# Designing a minibinder for a Duganella PEP-CTERM protein

The target was a PEP-CTERM protein-sorting domain-containing protein from unclassified Duganella.

Target sequence: MKRALHALLLGLMTLAALPSASAKDITLDFENMPPGPLFQGDAFDIGHDVYFEPFSVSSSAQPGDYVGEVVESAWAGEQCGQVQCPGTGGTYLAALNDSAMYFSTFSGQAFSVKSLDASFLGPQAASYYPTMGALRIQANRADGSYALATFYLGPPGDNGYEFTHFTTSSAFANDQFVEIYVFGLACNSAGSCSAFNSDRGQFALDNLVLTSAVPEPSTWLLLGGGLLLIGAVRRRRA

Starting binder: MKRKKTEKRMFKVRIVSLAEEIDELLESPDDEDSEEEIEFFIEIIDGYDEKAKKSGLSDEEVEKKFEKLKEMLKKFS

Here is the predicted structure of the unmutated complex.
């Protein structure tokens, strides 16, 4: 009887020494996507259990509306027309015409966002200001609550817009989300920014790093199975 | 089925973005331009609410968020 109690306590101590979750980073680099236009109604399996859908936030959106590009950076000048898309980074996503980029998992596995590369997108202009726009992530939890992360996007360099690397806060990166929306804000020269009230909230996205904060199957089975098995054995013998 | 899922996603992101912009507006003291912005946001919210009802995607939580946004804007005037 005391040996069974010591085994339970030792089992609890070993379970307490194991991490409560095992996170795995997934980098969405979009290199497996064919370059070309994105339209309202398009949806993609982009690997790694990730569902991707670009869509217009306009209340008048119609299937077939142009919402973005899968850009091959070597072809950016041809693919983006008047928009000064980044000429580096390989294959990446361009969100155009005030669209949003939606990501979730096919399995429903919860995840968080650790980091991304992003730039503003717009036509050549006579002048630029320090904050052209922003990228915002709305990340929704299973209970219907959400968290927001916002990253401000600067003017273009000599060769068009350039990716900036952004890291989310520790709190955001360690949260658990079931879906995210990535969208742009356009700012005016006074620094006032708004989303979806114009077609100017355009951005490029690359190297979106997601993490899965669920326990390893063996850790989960050990925790649940060990405690339940000990309890079931004690009850049946009683 | 796909159109209704995309419309629900649009509502989820648009409601939050509108709420953030309304909060920013309400942090600024009353002026003449603020009343025009209130009317603009009311028109936008009414359009989205109408689309939700026509699409059969209305639910109690979405409707509560829209009504809360309209109440926030009315306090401004």
């Amino acid at each position: 009887m005391k040996r069974a109690l010591h085994a339970l306590l030792l089992g609890l101590m070993t379970l307490a020494a194991l991490p409560s979750a095992s996170a795995k980073d997934i980098t969405l680099d979009f290199e497996n996507m064919p370059p070309g236009p994105l339209f309202q109604g398009d949806a993609f399996d982009i690997g790694h259990d990730v569902y991707f859908e670009p869509f217009s936030v306009s209340s008048s959106a119609q299937p077939g509306d142009y919402v973005g590009e899968v850009v091959e950076s070597a072809w950016a000048g041809e693919q983006c027309g008047q928009v000064q898309c980044p000429g580096t980074g390989g294959t990446y996503l361009a969100a155009l015409n005030d669209s949003a980029m939606y990501f979730s998992t096919f399995s429903g596995q919860a995840f968080s966002v650790k980091s991304l590369d992003a730039s503003f997108l717009g036509p050549q202009a006579a002048s630029y200001y320090p904050t052209m726009g922003a990228l915002r992530i709305q990340a929704n939890r299973a209970d219907g609550s959400y968290a927001l992360a916002t990253f401000y996007l600067g003017p273009p360099g000599d060769n068009g817009y350039e990716f900036t690397h952004f890291t989310t806060s520790s709190a955001f990166a360690n949260d658990q989300f079931v879906e995210i929306y990535v969208f742009g804000l356009a700012c005016n020269s006074a620094g006032s920014c708004s989303a979806f009230n114009s077609d100017r909230g355009q951005f490029a996205l690359d190297n979106l790093v997601l993490t899965s904060a669920v326990p390893e199957p063996s850790t989960w089975l050990l925790l649940g199975g060990g405690l339940l098995l000990i309890g079931a054995v004690r009850r049946r013998r009683a | 089925m796909k159109r209704k899922k995309t419309e629900k996603r649009m509502f989820k992101v648009r409601i939050v973005s509108l709420a953030e912009e309304i909060d920013e507006l309400l942090e600024s003291p009353d002026d003449e331009d603020s009343e025009e912005e209130i009317e603009f946001f009311i028109e936008i919210i009414d359009g989205y609410d109408e689309k939700a009802k026509k699409s059969g995607l209305s639910d109690e939580e979405v409707e509560k968020k829209f009504e809360k946004l309209k109440e926030m804007l009315k306090k401004f005037s």

All structures and binding outcomes here were computed, not measured.

## Around target Asn197

E21S likely made the binder much looser than the starting design, the initial template. Glu21, on binder helix 1, had packed against target Ser194 and hydrogen-bonded to Asn197 and the Ala195 backbone. Serine held none of these contacts, probably because it was too short.

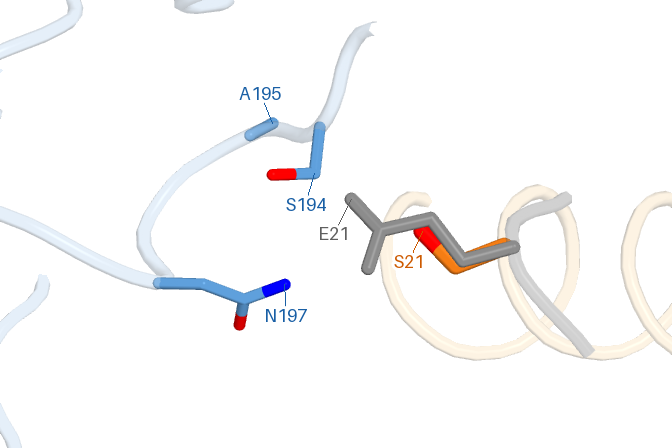
E21S near target Ser194, Ala195 and Asn197, with the old side chain gray, the new one orange and target residues blue. Dashes in these pictures mark polar contacts in a single prediction; the description keeps to bonds found in a majority of the models.

With F41Y, predicted binding went up, and this variant became the template. Phe41, on binder helix 2, had made no lasting target contact, while tyrosine grazed target Asn197. A hydroxyl may suit that polar neighbor, though so faint a contact explained little.

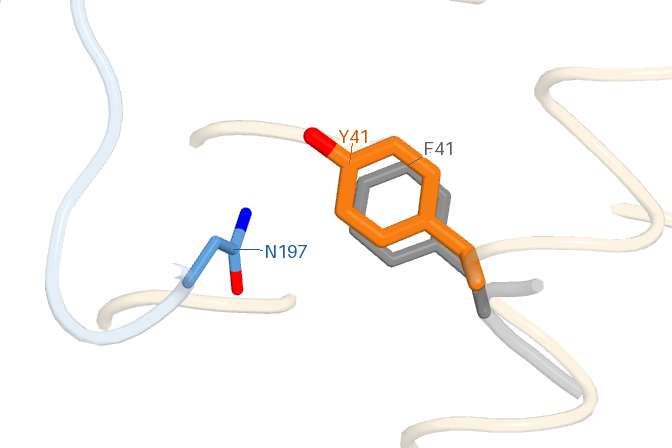
F41Y beside target Asn197.

Following E21T, the modelled complex was far less stable. Like serine, threonine lost all of the glutamate's contacts, and binder Val16 also left target Leu148. A new hydrogen bond from binder Tyr41 to target Asn197 did not compensate.

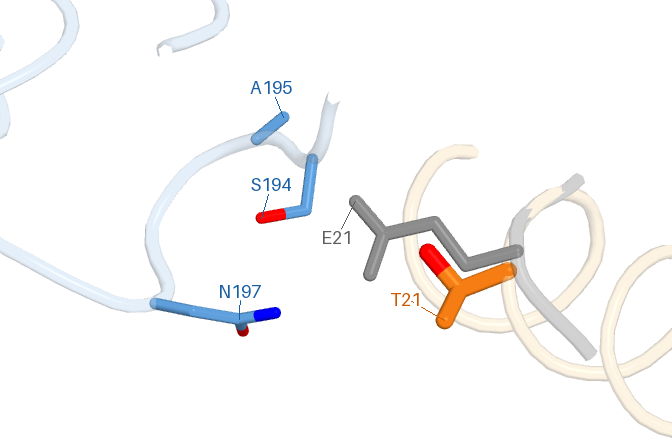
E21T with target Ser194, Ala195 and Asn197.

With I44S, the target was predicted to find the binder a looser partner. Ile44, on helix 2, had only brushed target Asn197. Serine lost that contact, although binder Thr6 gained packing on target Glu53. The cost may have come from removing hydrophobic support within the binder.

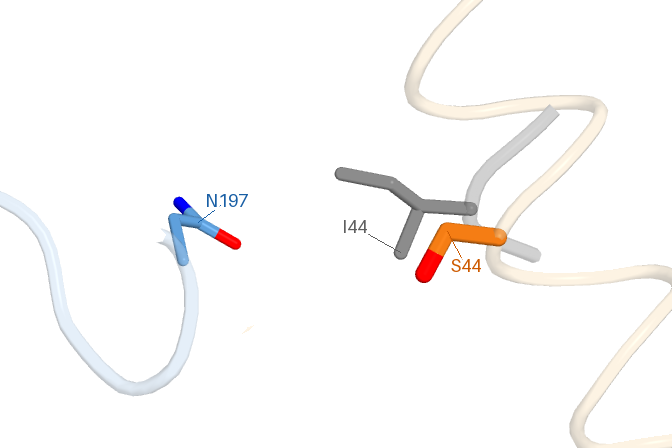
I44S next to target Asn197.

## The Ser59 loop and the target's strands

G47K was a predicted improvement and joined F41Y in the template. Both residues at this helix 2 position only skimmed target Ser59. Binder Tyr48 gained a hydrogen bond to the Ser59 backbone, while binder Arg9 lost one to target Tyr51. Replacing flexible glycine may have steadied the helix against the loop.

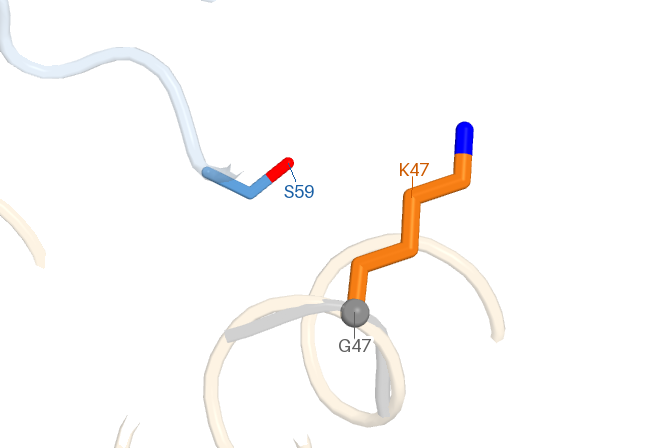
G47K beside target Ser59.

R9Y likely made the binder far looser than the template. Arg9, on helix 1, had formed a salt bridge with target Glu53 and packed on Phe55, Tyr102 and Tyr181. Tyrosine kept the Tyr181 packing and hydrogen-bonded to target Asn140 and Glu179, but the binder shifted. Its Arg3 took over Glu53 and Phe55 as Thr6 left them, and its Lys12 lost a salt bridge to Glu179. Arginine's charge and reach probably helped position the helix.

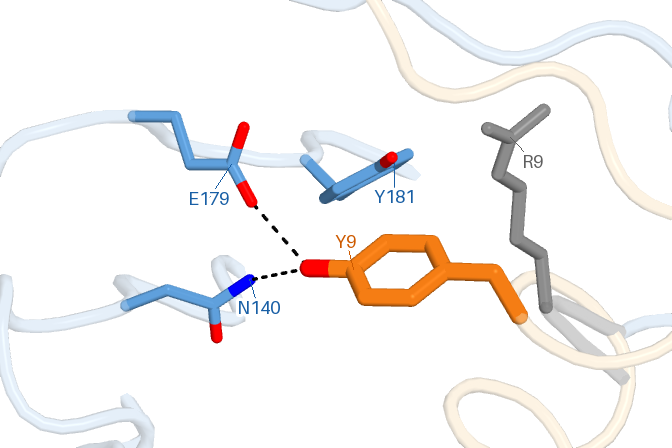
R9Y with target Asn140, Glu179 and Tyr181, the old binder overlaid on the new pose.

For M10Q, computed binding fell sharply. Met10, on helix 1, had rested on target Phe55 and Val57, a nonpolar patch likely to be a poor home for glutamine's amide. The variant could not be placed reliably, so its contacts remained unknown.

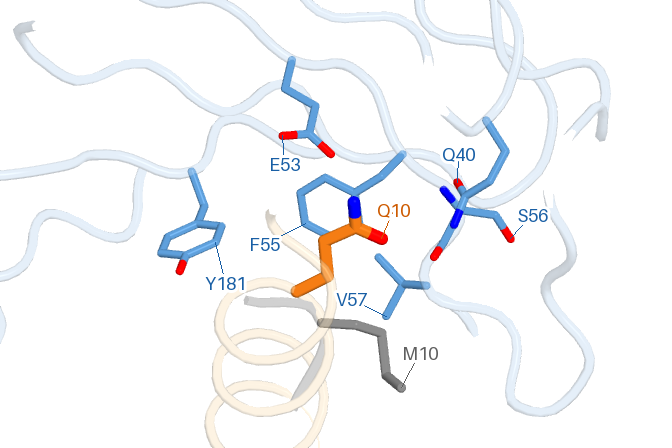
M10Q overlaid on the earlier design's pose, near target residues including Phe55, Val57 and Tyr181.

## The loops carrying Val57 and Phe196

After R14G, the predicted complex was less stable. Arg14, on helix 1, had packed on target Val57 and Phe196 and hydrogen-bonded to Asn197 and the Ala195 backbone. Glycine kept only a trace of contact with Val57. Binder Glu21 traded its bond to Asn197 for one to Ser194, and packing was rearranged elsewhere. Arginine's long stem and polar tip seemed to tie the two loops together.

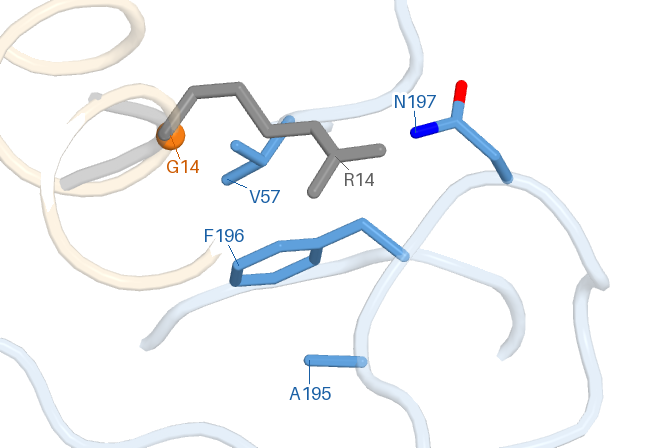
R14G among target Val57, Ala195, Phe196 and Asn197.

Given Y48F, the target was expected to find the binder a much looser partner. Tyr48, on helix 2, had hydrogen-bonded to the backbone of target Val57 and Ser59 and packed on Ser58 and Ser59. No dependable pose emerged with phenylalanine. Since only the hydroxyl was removed, its bonds probably anchored this loop.

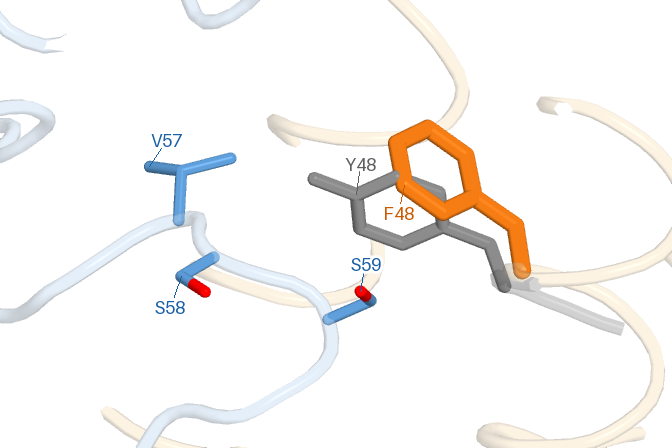
Y48F overlaid on the earlier design's pose, with target Val57, Ser58 and Ser59.

E21N was a large predicted setback. Asparagine merely grazed target Ser194 and made neither of the glutamate's hydrogen bonds. The binder moved, its Val13 and Arg14 left target Val57, and Arg14 lost its bond to Asn197. As with serine and threonine, a shorter, neutral side chain apparently could not stand in for glutamate.

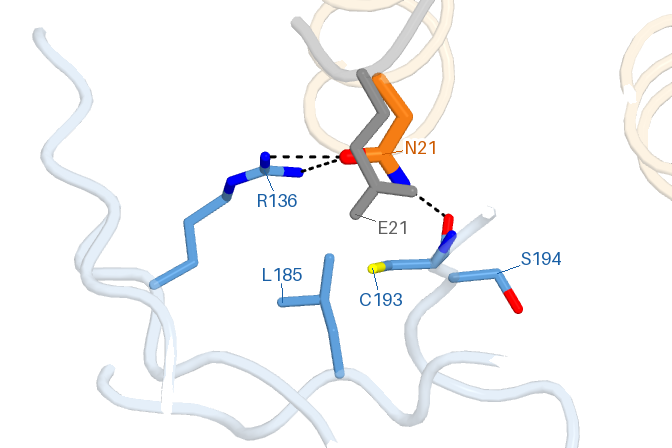
E21N with target Arg136, Leu185, Cys193 and Ser194, the old binder superposed on the new pose.

E50G likely loosened binding greatly, although neither residue at this helix 2 position steadily contacted the target. Nearby, binder Tyr48 lost packing on target Ser58, and binder Lys51 lost a hydrogen bond to the target's Ala61 backbone. Glycine may have weakened the helix that presented them.

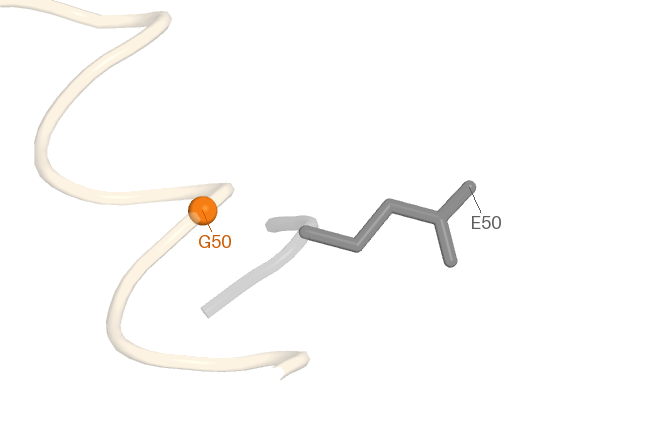
E50G, with no target residue close enough to be drawn.

With R14H, predicted binding dropped steeply. Histidine still packed on target Val57 and Phe196 but lacked arginine's hydrogen bonds. Binder Glu21 again switched from Asn197 to Ser194, while binder Lys12 and Tyr48 lost packing on target Tyr181 and Ser58, respectively. Packing alone seemed insufficient, though the contacts did not clearly explain why histidine fared worse than glycine.

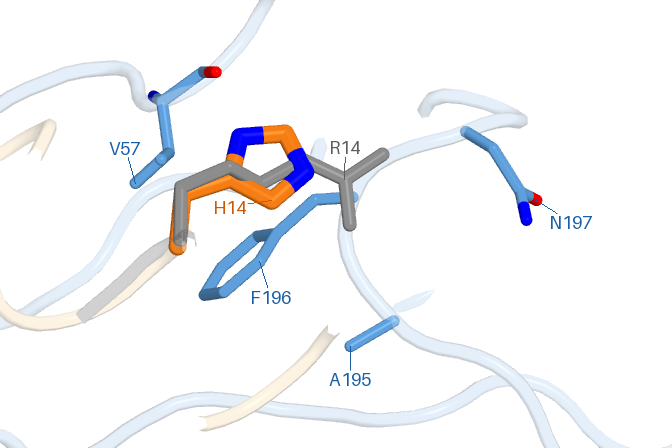
R14H among target Val57, Ala195, Phe196 and Asn197.

Following Y48H, the computed complex was much less stable. Histidine gave up tyrosine's hold on the Val57 to Ser59 stretch and only brushed target Phe196. The binder slid, with its Ser17 and Glu20 meeting target Arg136 and its Thr6 and Arg9 leaving Phe55. Together with Y48F, this suggested that the site needed a hydrogen-bonding group at tyrosine's full reach.

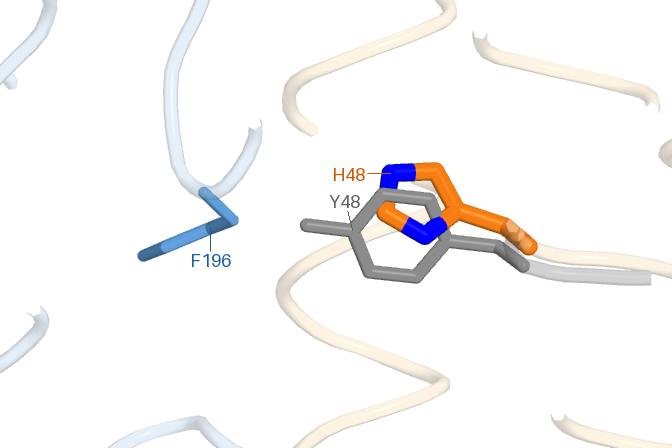
Y48H near target Phe196, the old binder overlaid on the new pose.

## Along binder helix 1

With K12L, the target was predicted to find the binder a far looser partner. Lys12 had formed a salt bridge with target Glu179, packed on Tyr181 and hydrogen-bonded through its own backbone to Gln138. Leucine retained only a glancing contact with Gln138, and losing the charge pair was a likely cause of the decline.

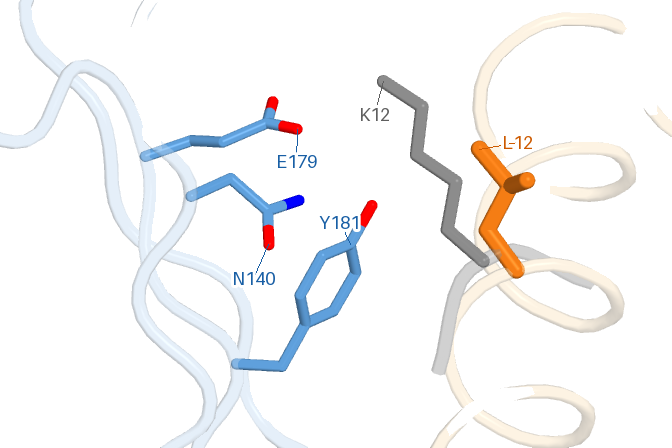
K12L with target Asn140, Glu179 and Tyr181.

S17Y amounted to a major setback in predicted binding. Ser17 had packed on target Phe196. Tyrosine added packing on target Phe183 and Ala195 and a hydrogen bond to the Ala195 backbone, but the binder was displaced. Its Arg14 lost the bonds to Ala195 and Asn197, and its Val13 left Val57. The ring was probably too bulky for the original arrangement.

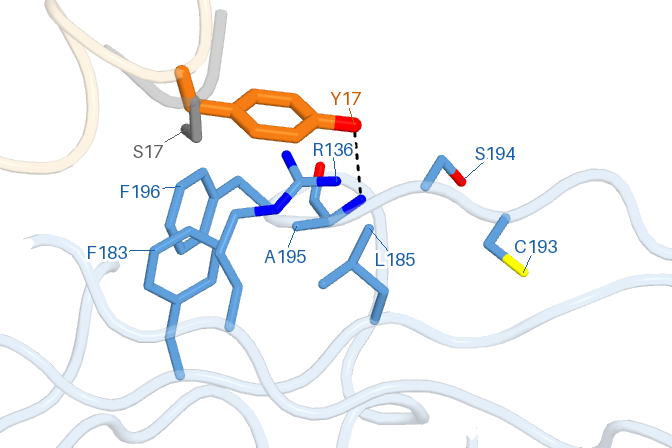
S17Y among target residues including Phe183, Ala195 and Phe196.

K2H likely left the binder neither tighter nor looser, and the template was kept. Lys2, at the start of helix 1, had lightly touched target Gly41, and histidine was just as marginal against target Tyr51. The position appeared to contribute little.

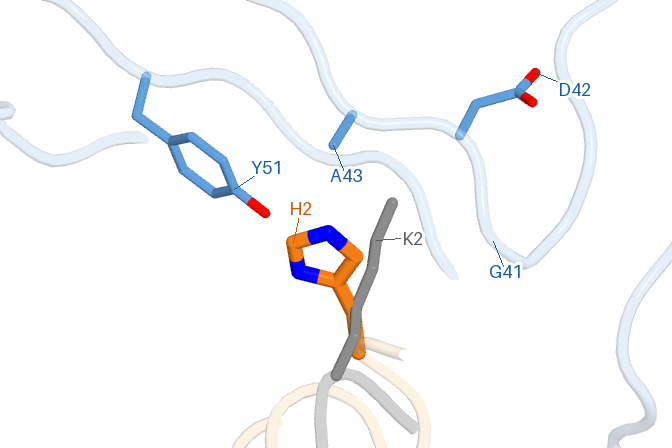
K2H near target Gly41, Asp42, Ala43 and Tyr51.

## The interface as a whole

The best design carried F41Y/G47K. It had a confidently modelled interface and was predicted to bind far better than the starting binder.

Final binder: MKRKKTEKRMFKVRIVSLAEEIDELLESPDDEDSEEEIEFYIEIIDKYDEKAKKSGLSDEEVEKKFEKLKEMLKKFS

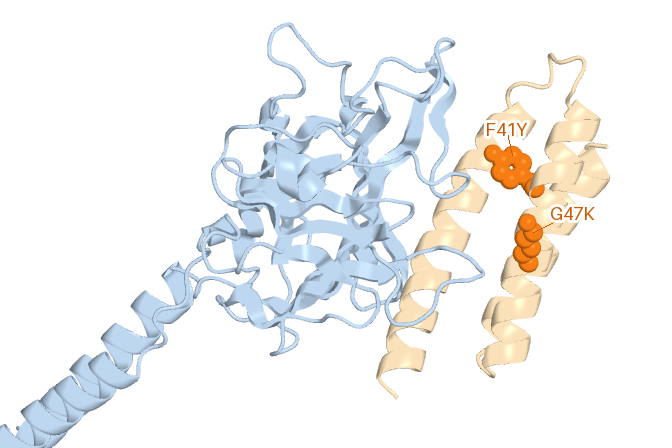
The final complex, with the target pale blue, the binder pale orange and the F41Y/G47K side chains as orange spheres.

The predictions favored a helix 1 with nonpolar side chains over the target's hydrophobic face: Met10 on target Phe55 and Val57, and the untested Val13 on those residues plus Tyr181, Phe183 and Phe196. Around that core they favored long, charged side chains, with binder Arg9 and Lys12 pairing with target Glu53 and Glu179, and binder Arg14 and Glu21 both bonding to target Ala195 and Asn197. Binder position 17 did better with small serine than with tyrosine.

On helix 2, the predictions favored Tyr48, whose hydroxyl appeared to secure the target's Ser59 loop alongside binder Lys51. Both gains, Tyr41 and Lys47, lay at the fringe of the interface. The changes to avoid were shortening or neutralizing the charged anchors, putting a polar group at position 10, crowding position 17, and trimming Ile44 or Glu50, which seemed to support the binder despite having little or no contact with the target.